An antibody Fv against shikimate dehydrogenase

The binder covers a surface of helices and loops on shikimate dehydrogenase from Enterobacteriaceae, where hydrophobic side chains lie beside polar and charged ones. The structures and binding effects described here, however plausible, come from computation and have not been measured.

The target sequence is: MVSGFTQVVAVIGHPITQVKSPENFNRYFAGQGQDSVMIPVDIVPEAVADYLNALRGWQNMSGVLVTVPHKQRVASLVDELTPRARHLNAVNVVRKLPDGRLQGDMLDGVGFLLAAKMRGFQACGKKSAAVRLRRA

The starting heavy and light chains are: VH: EVQLVESGGGLVQPGGSLRLSCAASGFTFEAYGMHWVRQAPGKGLEWVASILVFFGTTYYADSVKGRFTISADTSKNTAYLQMNSLRAEDTAVYYCARDIDGDDFWFYLAYWGQGTLVTVSS VL: DIQMTQSPSSLSASVGDRVTITCRASQSIYNNLAWYQQKPGKAPKLLIYSADILQSGVPSRFSGSRSGTDFTLTISSLQPEDFATYYCQQVYSDLATFGEGTKVEIK

The two are predicted to dock like this:
């Protein structure tokens, strides 16, 4: 169930109909008791810069996956790149840093999930305690 | 450096069971989808089953649903295909495959093993 | 159920010929199609994904295109190593259906 407490993660691309991340992540979030939802976002290249500017202030959006064709454009627009993303001049994941800046990375497979399990989605997991209290 | 090695094929009677293994190396096993594709002698390719390893989500072709089970053991970097109630039409070379990296394209099969032959005959 | 109708089932061609192979989907699958090459006794090799994106290491004489539900693999100048069987695969649905294949033989 999506509510005003729910944290949002997006996967952005153009077109977006091929992605499997939303249904798999949403099953994962539900199984963890985590009040998060992943949404697919079909966004044209010309709108990517505006989206990223809004993301910096977007309080309930904690992360963004990036697929074709936005990887290089997003790499040029984030505030910092990991060494791997800088070398490749491409990103497939964007994280919000504690100060609100955007960091781009290029992770293989679902490697962003593995990293988020250790760092970013652990932060979203603190919201799961609030969800549990709300349900009680 | 991605390597996939199938094993466990052989001769089995109709109604029998067999477990195929796909030993994987050269990549972060949990981060990918693993797939089984079969090819009957002289015939085309048939997708059989898939597992998105991290999530545990499984997919099956209608022809094997209820009889075959795909699984993965992340401690051994190995995917399995448990085949039960085998029929003559299950006779094929079975390939394991891994998806292309990086883009939520888990069903494009970029890396393939050598195949293992399963023969179902009385 | 998405059916993939691949044509022709076989063709004969000479080195240097331009070769085209088609796949038709029974419904819209957008760009969710792959092309594979398979030589006898070998595993398939991914050539093209997302209808028109060339896999790393695949020669530029291979290309893919889409018009509605019709997909085409083109080999601009056939080489001796290109005599093989070619398969399309839809990846729009969870069933990942392959076409029946097209055998490209030396004339």
């Amino acid at each position: 169930m999506v509510s005003g407490f729910t944290q949002v993660v997006a996967v952005i691309g153009h077109p977006i109909t091929q992605v499997k991340s939303p249904e798999n992540f949403n099953r994962y979030f539900a199984g963890q008791g985590q009040d998060s939802v992943m949404i697919p976002v079909d966004i044209v290249p010309e709108a990517v810069a505006d989206y990223l500017n809004a993301l910096r202030g977007w309080q309930n959006m904690s992360g963004v996956l990036v697929t074709v064709p936005h990887k290089q454009r997003v790499a040029s627009l984030v505030d910092e790149l990991t060494p791997r993303a800088r070398h490749l001049n491409a990103v497939n994941v964007v994280r919000k840093l504690p100060d609100g800046r955007l960091q781009g990375d290029m992770l293989d497979g679902v490697g962003f999930l593995l990293a988020a399990k250790m760092r970013g989605f652990q932060a979203c997991g603190k919201k799961s305690a609030a969800v549990r209290l709300r349900r009680a | 450096e991605v390597q996939l090695v199938e094993s466990g094929g052989g001769l089995v009677q109709p109604g029998g069971s067999l477990r195929l293994s796909c030993a994987a190396s050269g990549f972060t096993f949990e981060a990918y989808g693993m797939h089984w594709v079969r090819q009957a002698p002289g015939k085309g390719l048939e997708w059989v089953a898939s597992i998105l390893v991290f999530f545990g989500t499984t997919y099956y072709a209608d022809s094997v649903k209820g009889r075959f089970t795909i699984s993965a053991d992340t401690s051994k970097n190995t995917a399995y295909l448990q085949m039960n109630s085998l029929r003559a039409e299950d006779t094929a070379v079975y390939y394991c495959a891994r998806d292309i990296d990086g883009d939520d394209f888990w069903f494009y099969l970029a890396y393939w093993g050598q195949g293992t032959l399963v023969t179902v005959s009385s | 159920d998405i059916q993939m109708t691949q044509s022709p089932s076989s063709l004969s061609a000479s080195v240097g010929d331009r070769v085209t192979i088609t796949c038709r989907a029974s419904q819209s699958i957008y760009n969710n199609l792959a092309w594979y090459q398979q030589k006898p006794g070998k595993a398939p090799k991914l050539l093209i994904y997302s209808a028109d994106i060339l896999q790393s290491g695949v020669p530029s004489r291979f290309s893919g295109s889409r018009s509605g539900t019709d997909f085409t693999l083109t080999i601009s100048s056939l080489q001796p190593e290109d005599f093989a069987t070619y398969y399309c695969q839809q990846v729009y649905s969870d069933l990942a259906t392959f076409g029946e294949g097209t055998k490209v033989e030396i004339k």

Numbering runs sequentially along each chain. At the start, heavy F54 and F55 rest against target Y28, V110 and L113, while heavy CDR-H3 reaches target V19, K20, S21, V68 and K71. Each design is compared with the parent sequence, the best one found up to that point.

The first design makes heavy Y59M in CDR-H2, where the tyrosine grazes target N24. The mutation is predicted to diminish binding sharply, and it is not retained. No reliable pose emerges. So light a contact hardly explains the loss, though the ring may support the neighbouring loop.

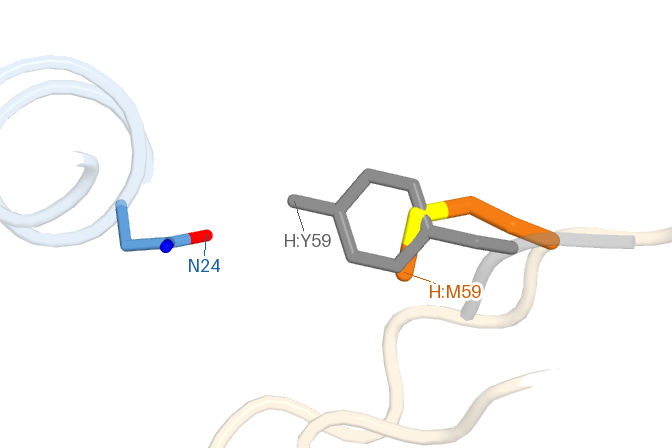
Heavy Y59M is shown near target N24, with the old side chain gray, the new one orange and target residues blue. Dashes in these pictures mark polar contacts in a single prediction; the discussion ignores those that don't recur across predictions.

The next design pairs heavy A31G with heavy D101Y. The alanine forms a backbone hydrogen bond with target V110, and the aspartate brushes target D108 and G109. Together they are predicted to boost binding, and both enter the parent sequence. Heavy G31 only skims target G109 and V110, and heavy Y101 has no stable contact. Removing a negative charge near target D108 may help, but neither mutation can be credited alone.

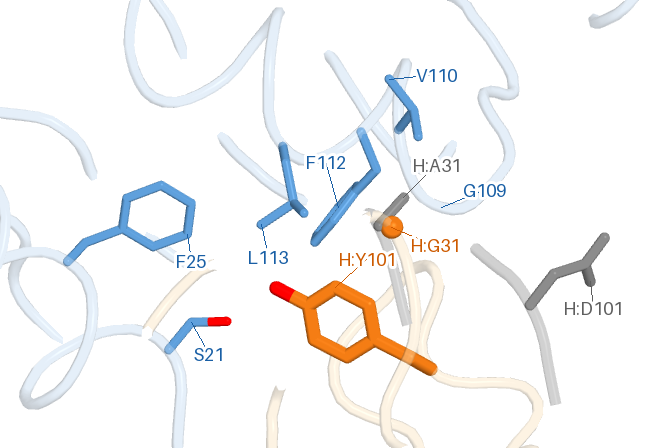
Heavy A31G and D101Y are shown with target G109, V110 and F112, the old binder overlaid on the new pose.

Heavy G31R then replaces that lightly touching CDR-H1 glycine. It is predicted to diminish binding, so the glycine stays. The arginine packs against target D108 and V110 without forming a salt bridge, and heavy D104 loses its packing on target S21. Bulk here may nudge the binder out of position.

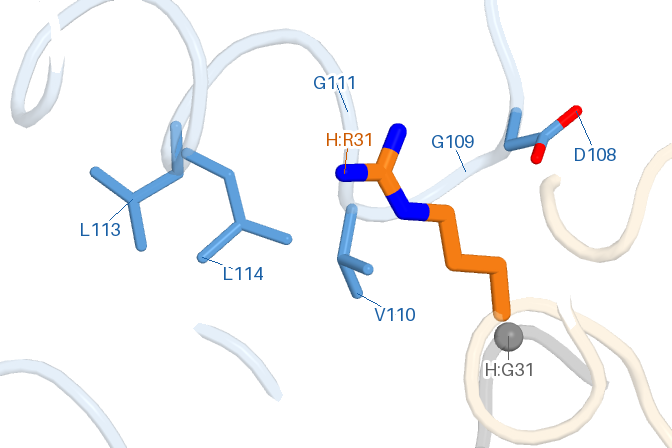
Heavy G31R is shown beside target D108, G109 and V110.

In CDR-L1, light N32K alters an asparagine resting against target Q18. This design is predicted to diminish binding and is set aside. The lysine meets the same glutamine, so the contacts offer no clear explanation, although its charge gains no acidic partner.

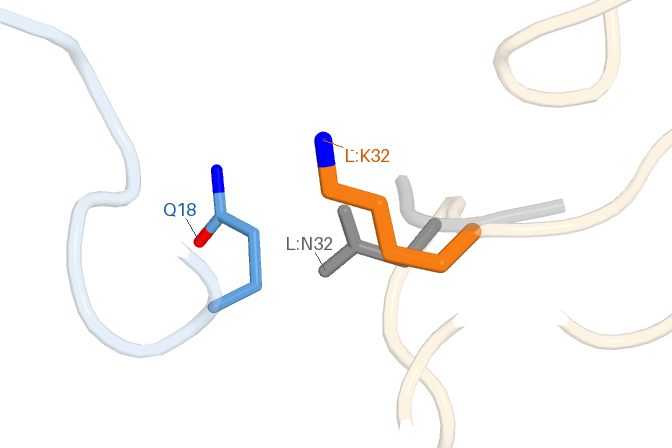
Light N32K is shown next to target Q18.

Heavy G102I changes a CDR-H3 glycine in faint contact with target G109 and F112. The mutation is predicted to diminish binding and is dropped. The isoleucine packs against target D108, and heavy F105 gains contact with target Q18. A branched hydrophobic group probably suits neither the nearby carboxylate nor a loop shaped around glycine.

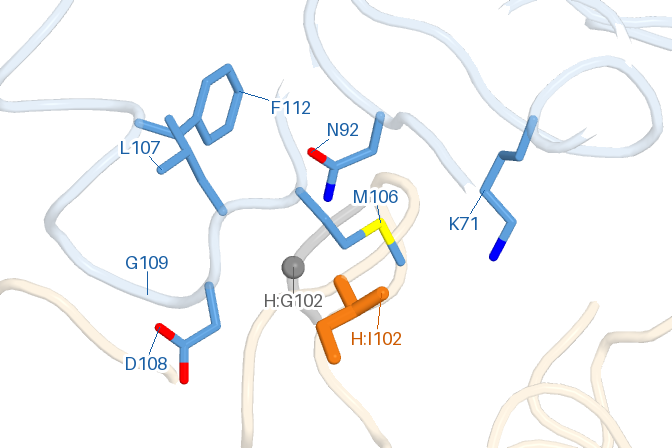
Heavy G102I is shown among target M106, D108, G109 and F112.

Heavy T28R replaces a CDR-H1 threonine that has no consistent contact with the target. It is predicted to boost binding and joins the parent sequence. The arginine forms a salt bridge with target D108 and lies against V110, while heavy W106 gains packing on target S21. Its length and charge seem to let it reach an acid that threonine cannot pair with.

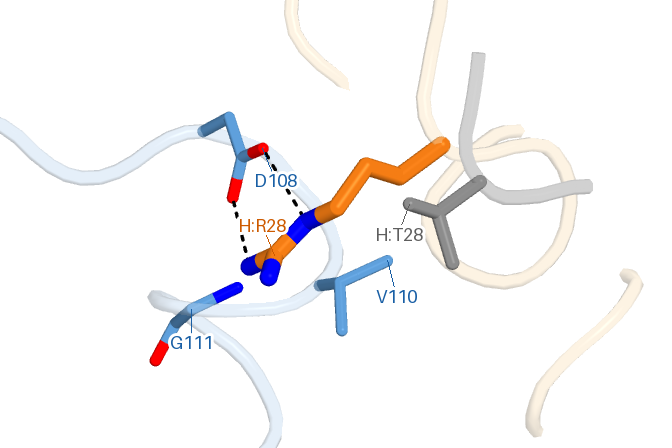
Heavy T28R is shown with target D108, V110 and G111.

The following design combines heavy R28T, at that salt-bridging arginine, with heavy Y32D, at a tyrosine brushing target D108 and G109. The pair is predicted to diminish binding greatly, and neither is kept. The threonine still meets target V110, but the bridge is gone and the aspartate finds no lasting partner. Losing a positive charge while adding a negative one near target D108 is a likely cause, though their shares cannot be separated here.

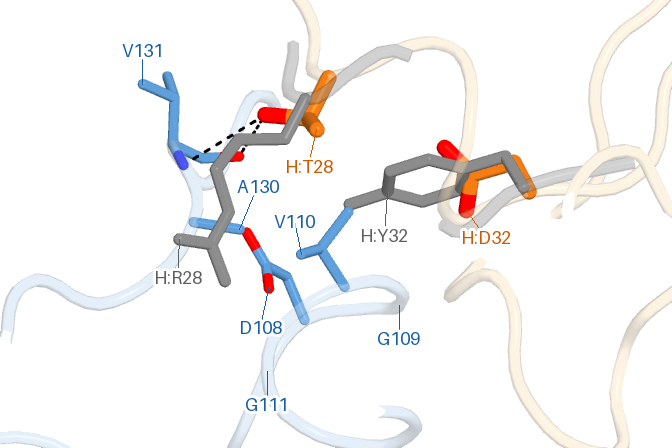
Heavy R28T and Y32D are shown near target D108, G109 and V110.

Light Y92T, in CDR-L3, replaces a tyrosine that grazes target T17 and K20. Predicted binding is essentially unchanged, and the parent sequence stands. The threonine makes a hydrogen bond involving backbone with target K20, and heavy E30 gains packing on target V110. However, light D94 loses its salt bridge to target K20, and heavy T57 its hydrogen bond to target R27. These changes may roughly cancel.

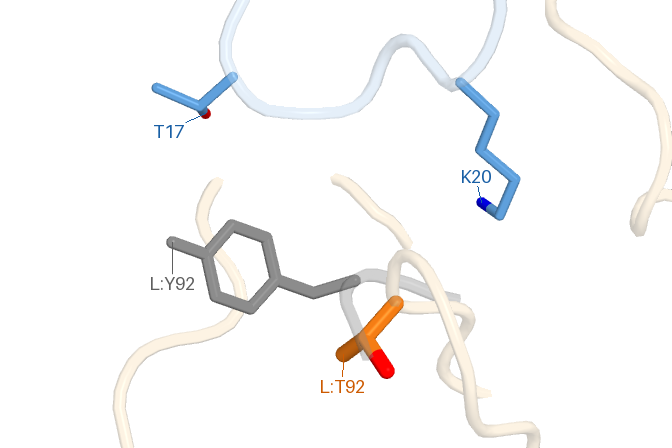
Light Y92T is shown beside target T17 and K20.

Heavy F55Y adds a hydroxyl to a CDR-H2 ring packed against target N24, F25, Y28 and L113. It is predicted to diminish binding severely and is discarded. The tyrosine keeps target N24 and L113 but leaves both aromatic residues. Heavy F54 also parts from target Y28, and heavy T57 and W106 lose contacts. The largely hydrophobic site apparently cannot accommodate the hydroxyl.

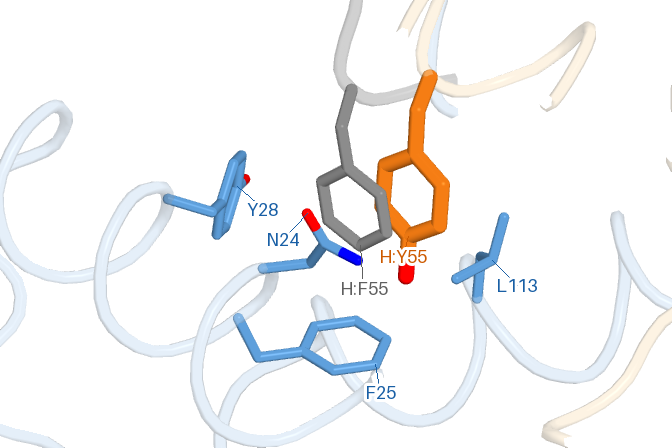
Heavy F55Y is shown with target N24, F25, Y28 and L113.

Heavy F105T exchanges a CDR-H3 phenylalanine that rests on target V68. The design is predicted to boost binding strongly and becomes the parent sequence. The threonine only skims target T67, V68 and K71, but light S50 now packs on target V68, heavy Y101 on target K71 and heavy F54 on target V110. Removing the ring plausibly lets both chains settle closer.

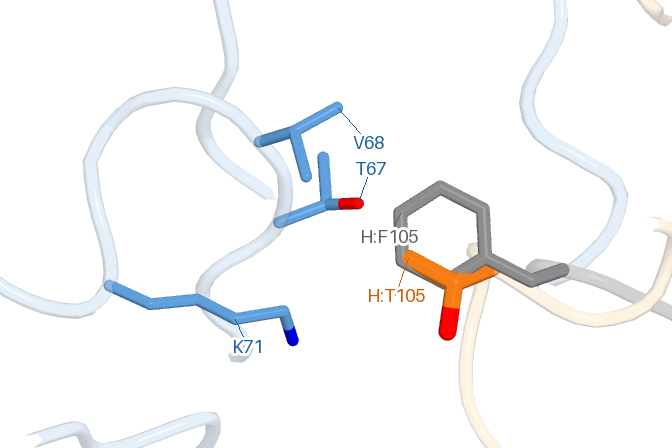
Heavy F105T is shown near target T67, V68 and K71.

Heavy R28T is now made alone, at the arginine contacting target D108 and V110. It is predicted to diminish binding, and the arginine remains. The threonine keeps only target V110. Heavy Y32 gains a hydrogen bond to target D108, but heavy Y101 leaves target K71 and heavy G102 loses a backbone hydrogen bond to target G109. The salt bridge thus appears to matter. The milder loss suggests that heavy Y32D added to the earlier penalty, although the parent sequence differs.

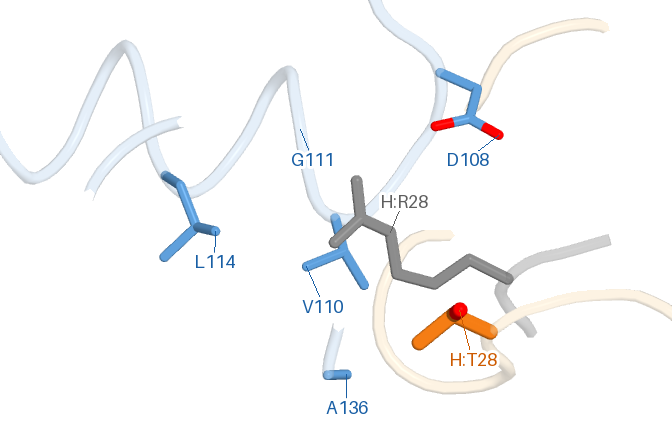
Heavy R28T is shown with target D108, V110 and L114.

Light Y92S revisits the CDR-L3 tyrosine, which now hydrogen-bonds to target T17. Predicted binding stays about level, and the mutation is not carried forward. The serine has no persistent contact. As with threonine, the result suggests that this ring contributes little.

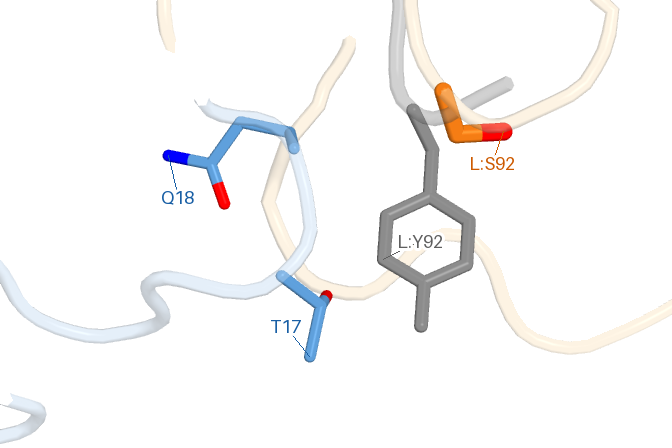
Light Y92S is shown near target T17 and Q18.

Heavy D104I replaces an aspartate that packs against target V19 and S21 and hydrogen-bonds to the K20 and S21 backbone and the S21 side chain. The mutation is predicted to diminish binding drastically and is not adopted. The isoleucine instead meets target T67 and F112, while heavy Y101, G102 and D103 lose contacts with target K71, G109 and N92, respectively. The carboxylate probably anchors CDR-H3 in a way that hydrophobic packing cannot.

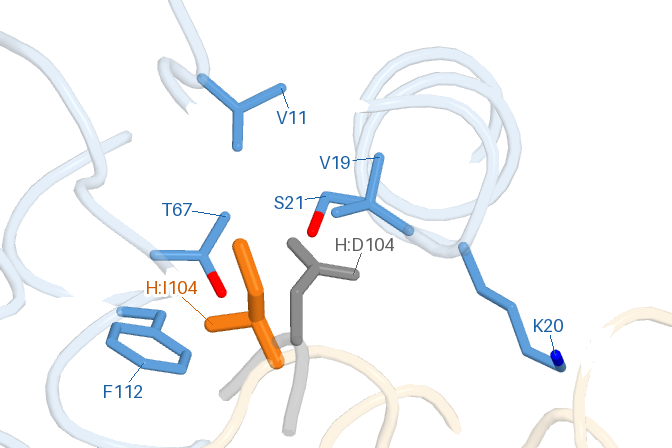
Heavy D104I is shown among target V19, K20, S21, T67 and F112.

Heavy G31T changes the glycine skimming target D108, G109 and V110. It is predicted to diminish binding, and the glycine is retained. The threonine packs against target D108 and V110, but heavy W106 loses its packing on target S21. As with arginine, added bulk here seems to disturb CDR-H3 contacts.

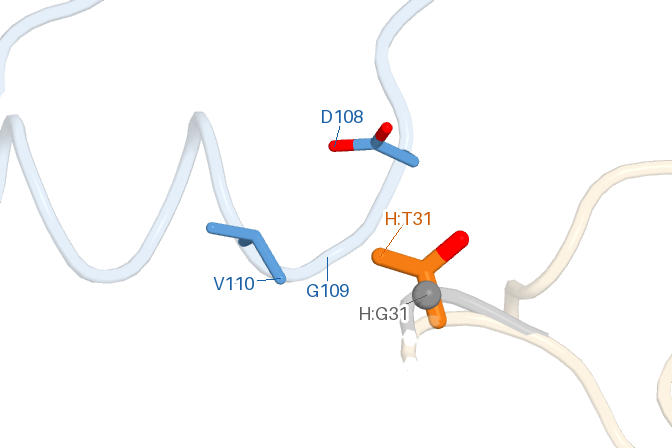
Heavy G31T is shown beside target D108, G109 and V110.

The best design overall carries heavy T28R, A31G, D101Y and F105T, with the light chain unchanged. It is predicted to bind far better than the starting design, with a confidently modelled interface.

Its sequence is: VH: EVQLVESGGGLVQPGGSLRLSCAASGFRFEGYGMHWVRQAPGKGLEWVASILVFFGTTYYADSVKGRFTISADTSKNTAYLQMNSLRAEDTAVYYCARDIYGDDTWFYLAYWGQGTLVTVSS VL: DIQMTQSPSSLSASVGDRVTITCRASQSIYNNLAWYQQKPGKAPKLLIYSADILQSGVPSRFSGSRSGTDFTLTISSLQPEDFATYYCQQVYSDLATFGEGTKVEIK

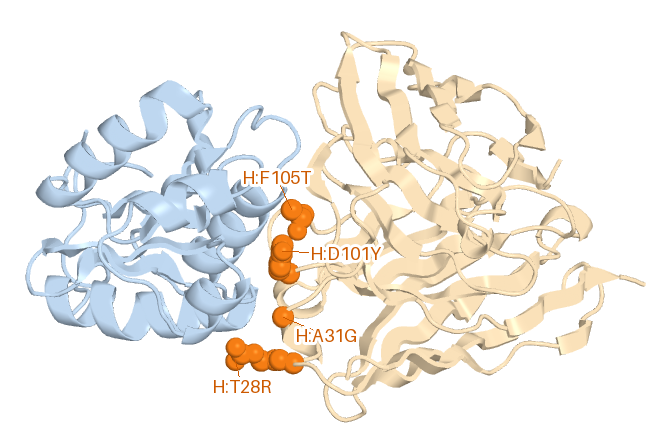
The final complex is shown with the target pale blue, the binder pale orange and the mutated side chains as orange spheres.

Against this target, the predictions favor an arginine at heavy 28 to pair with target D108, an unsubstituted phenylalanine at heavy 55 against target F25 and Y28, and an aspartate at heavy 104 to hydrogen-bond with target K20 and S21. They prefer glycine at heavy 31 and 102, a small residue such as threonine at heavy 105, tyrosine at heavy 59 and asparagine at light 32, while light 92 tolerates smaller polar residues. Heavy D103 and light D94 pair with target K71 and K20 in the model, though neither was mutated. The predictions disfavor bulk at the two glycines, a hydroxyl on the heavy 55 ring, a hydrophobic residue at heavy 104 and, less certainly, negative charge near target D108.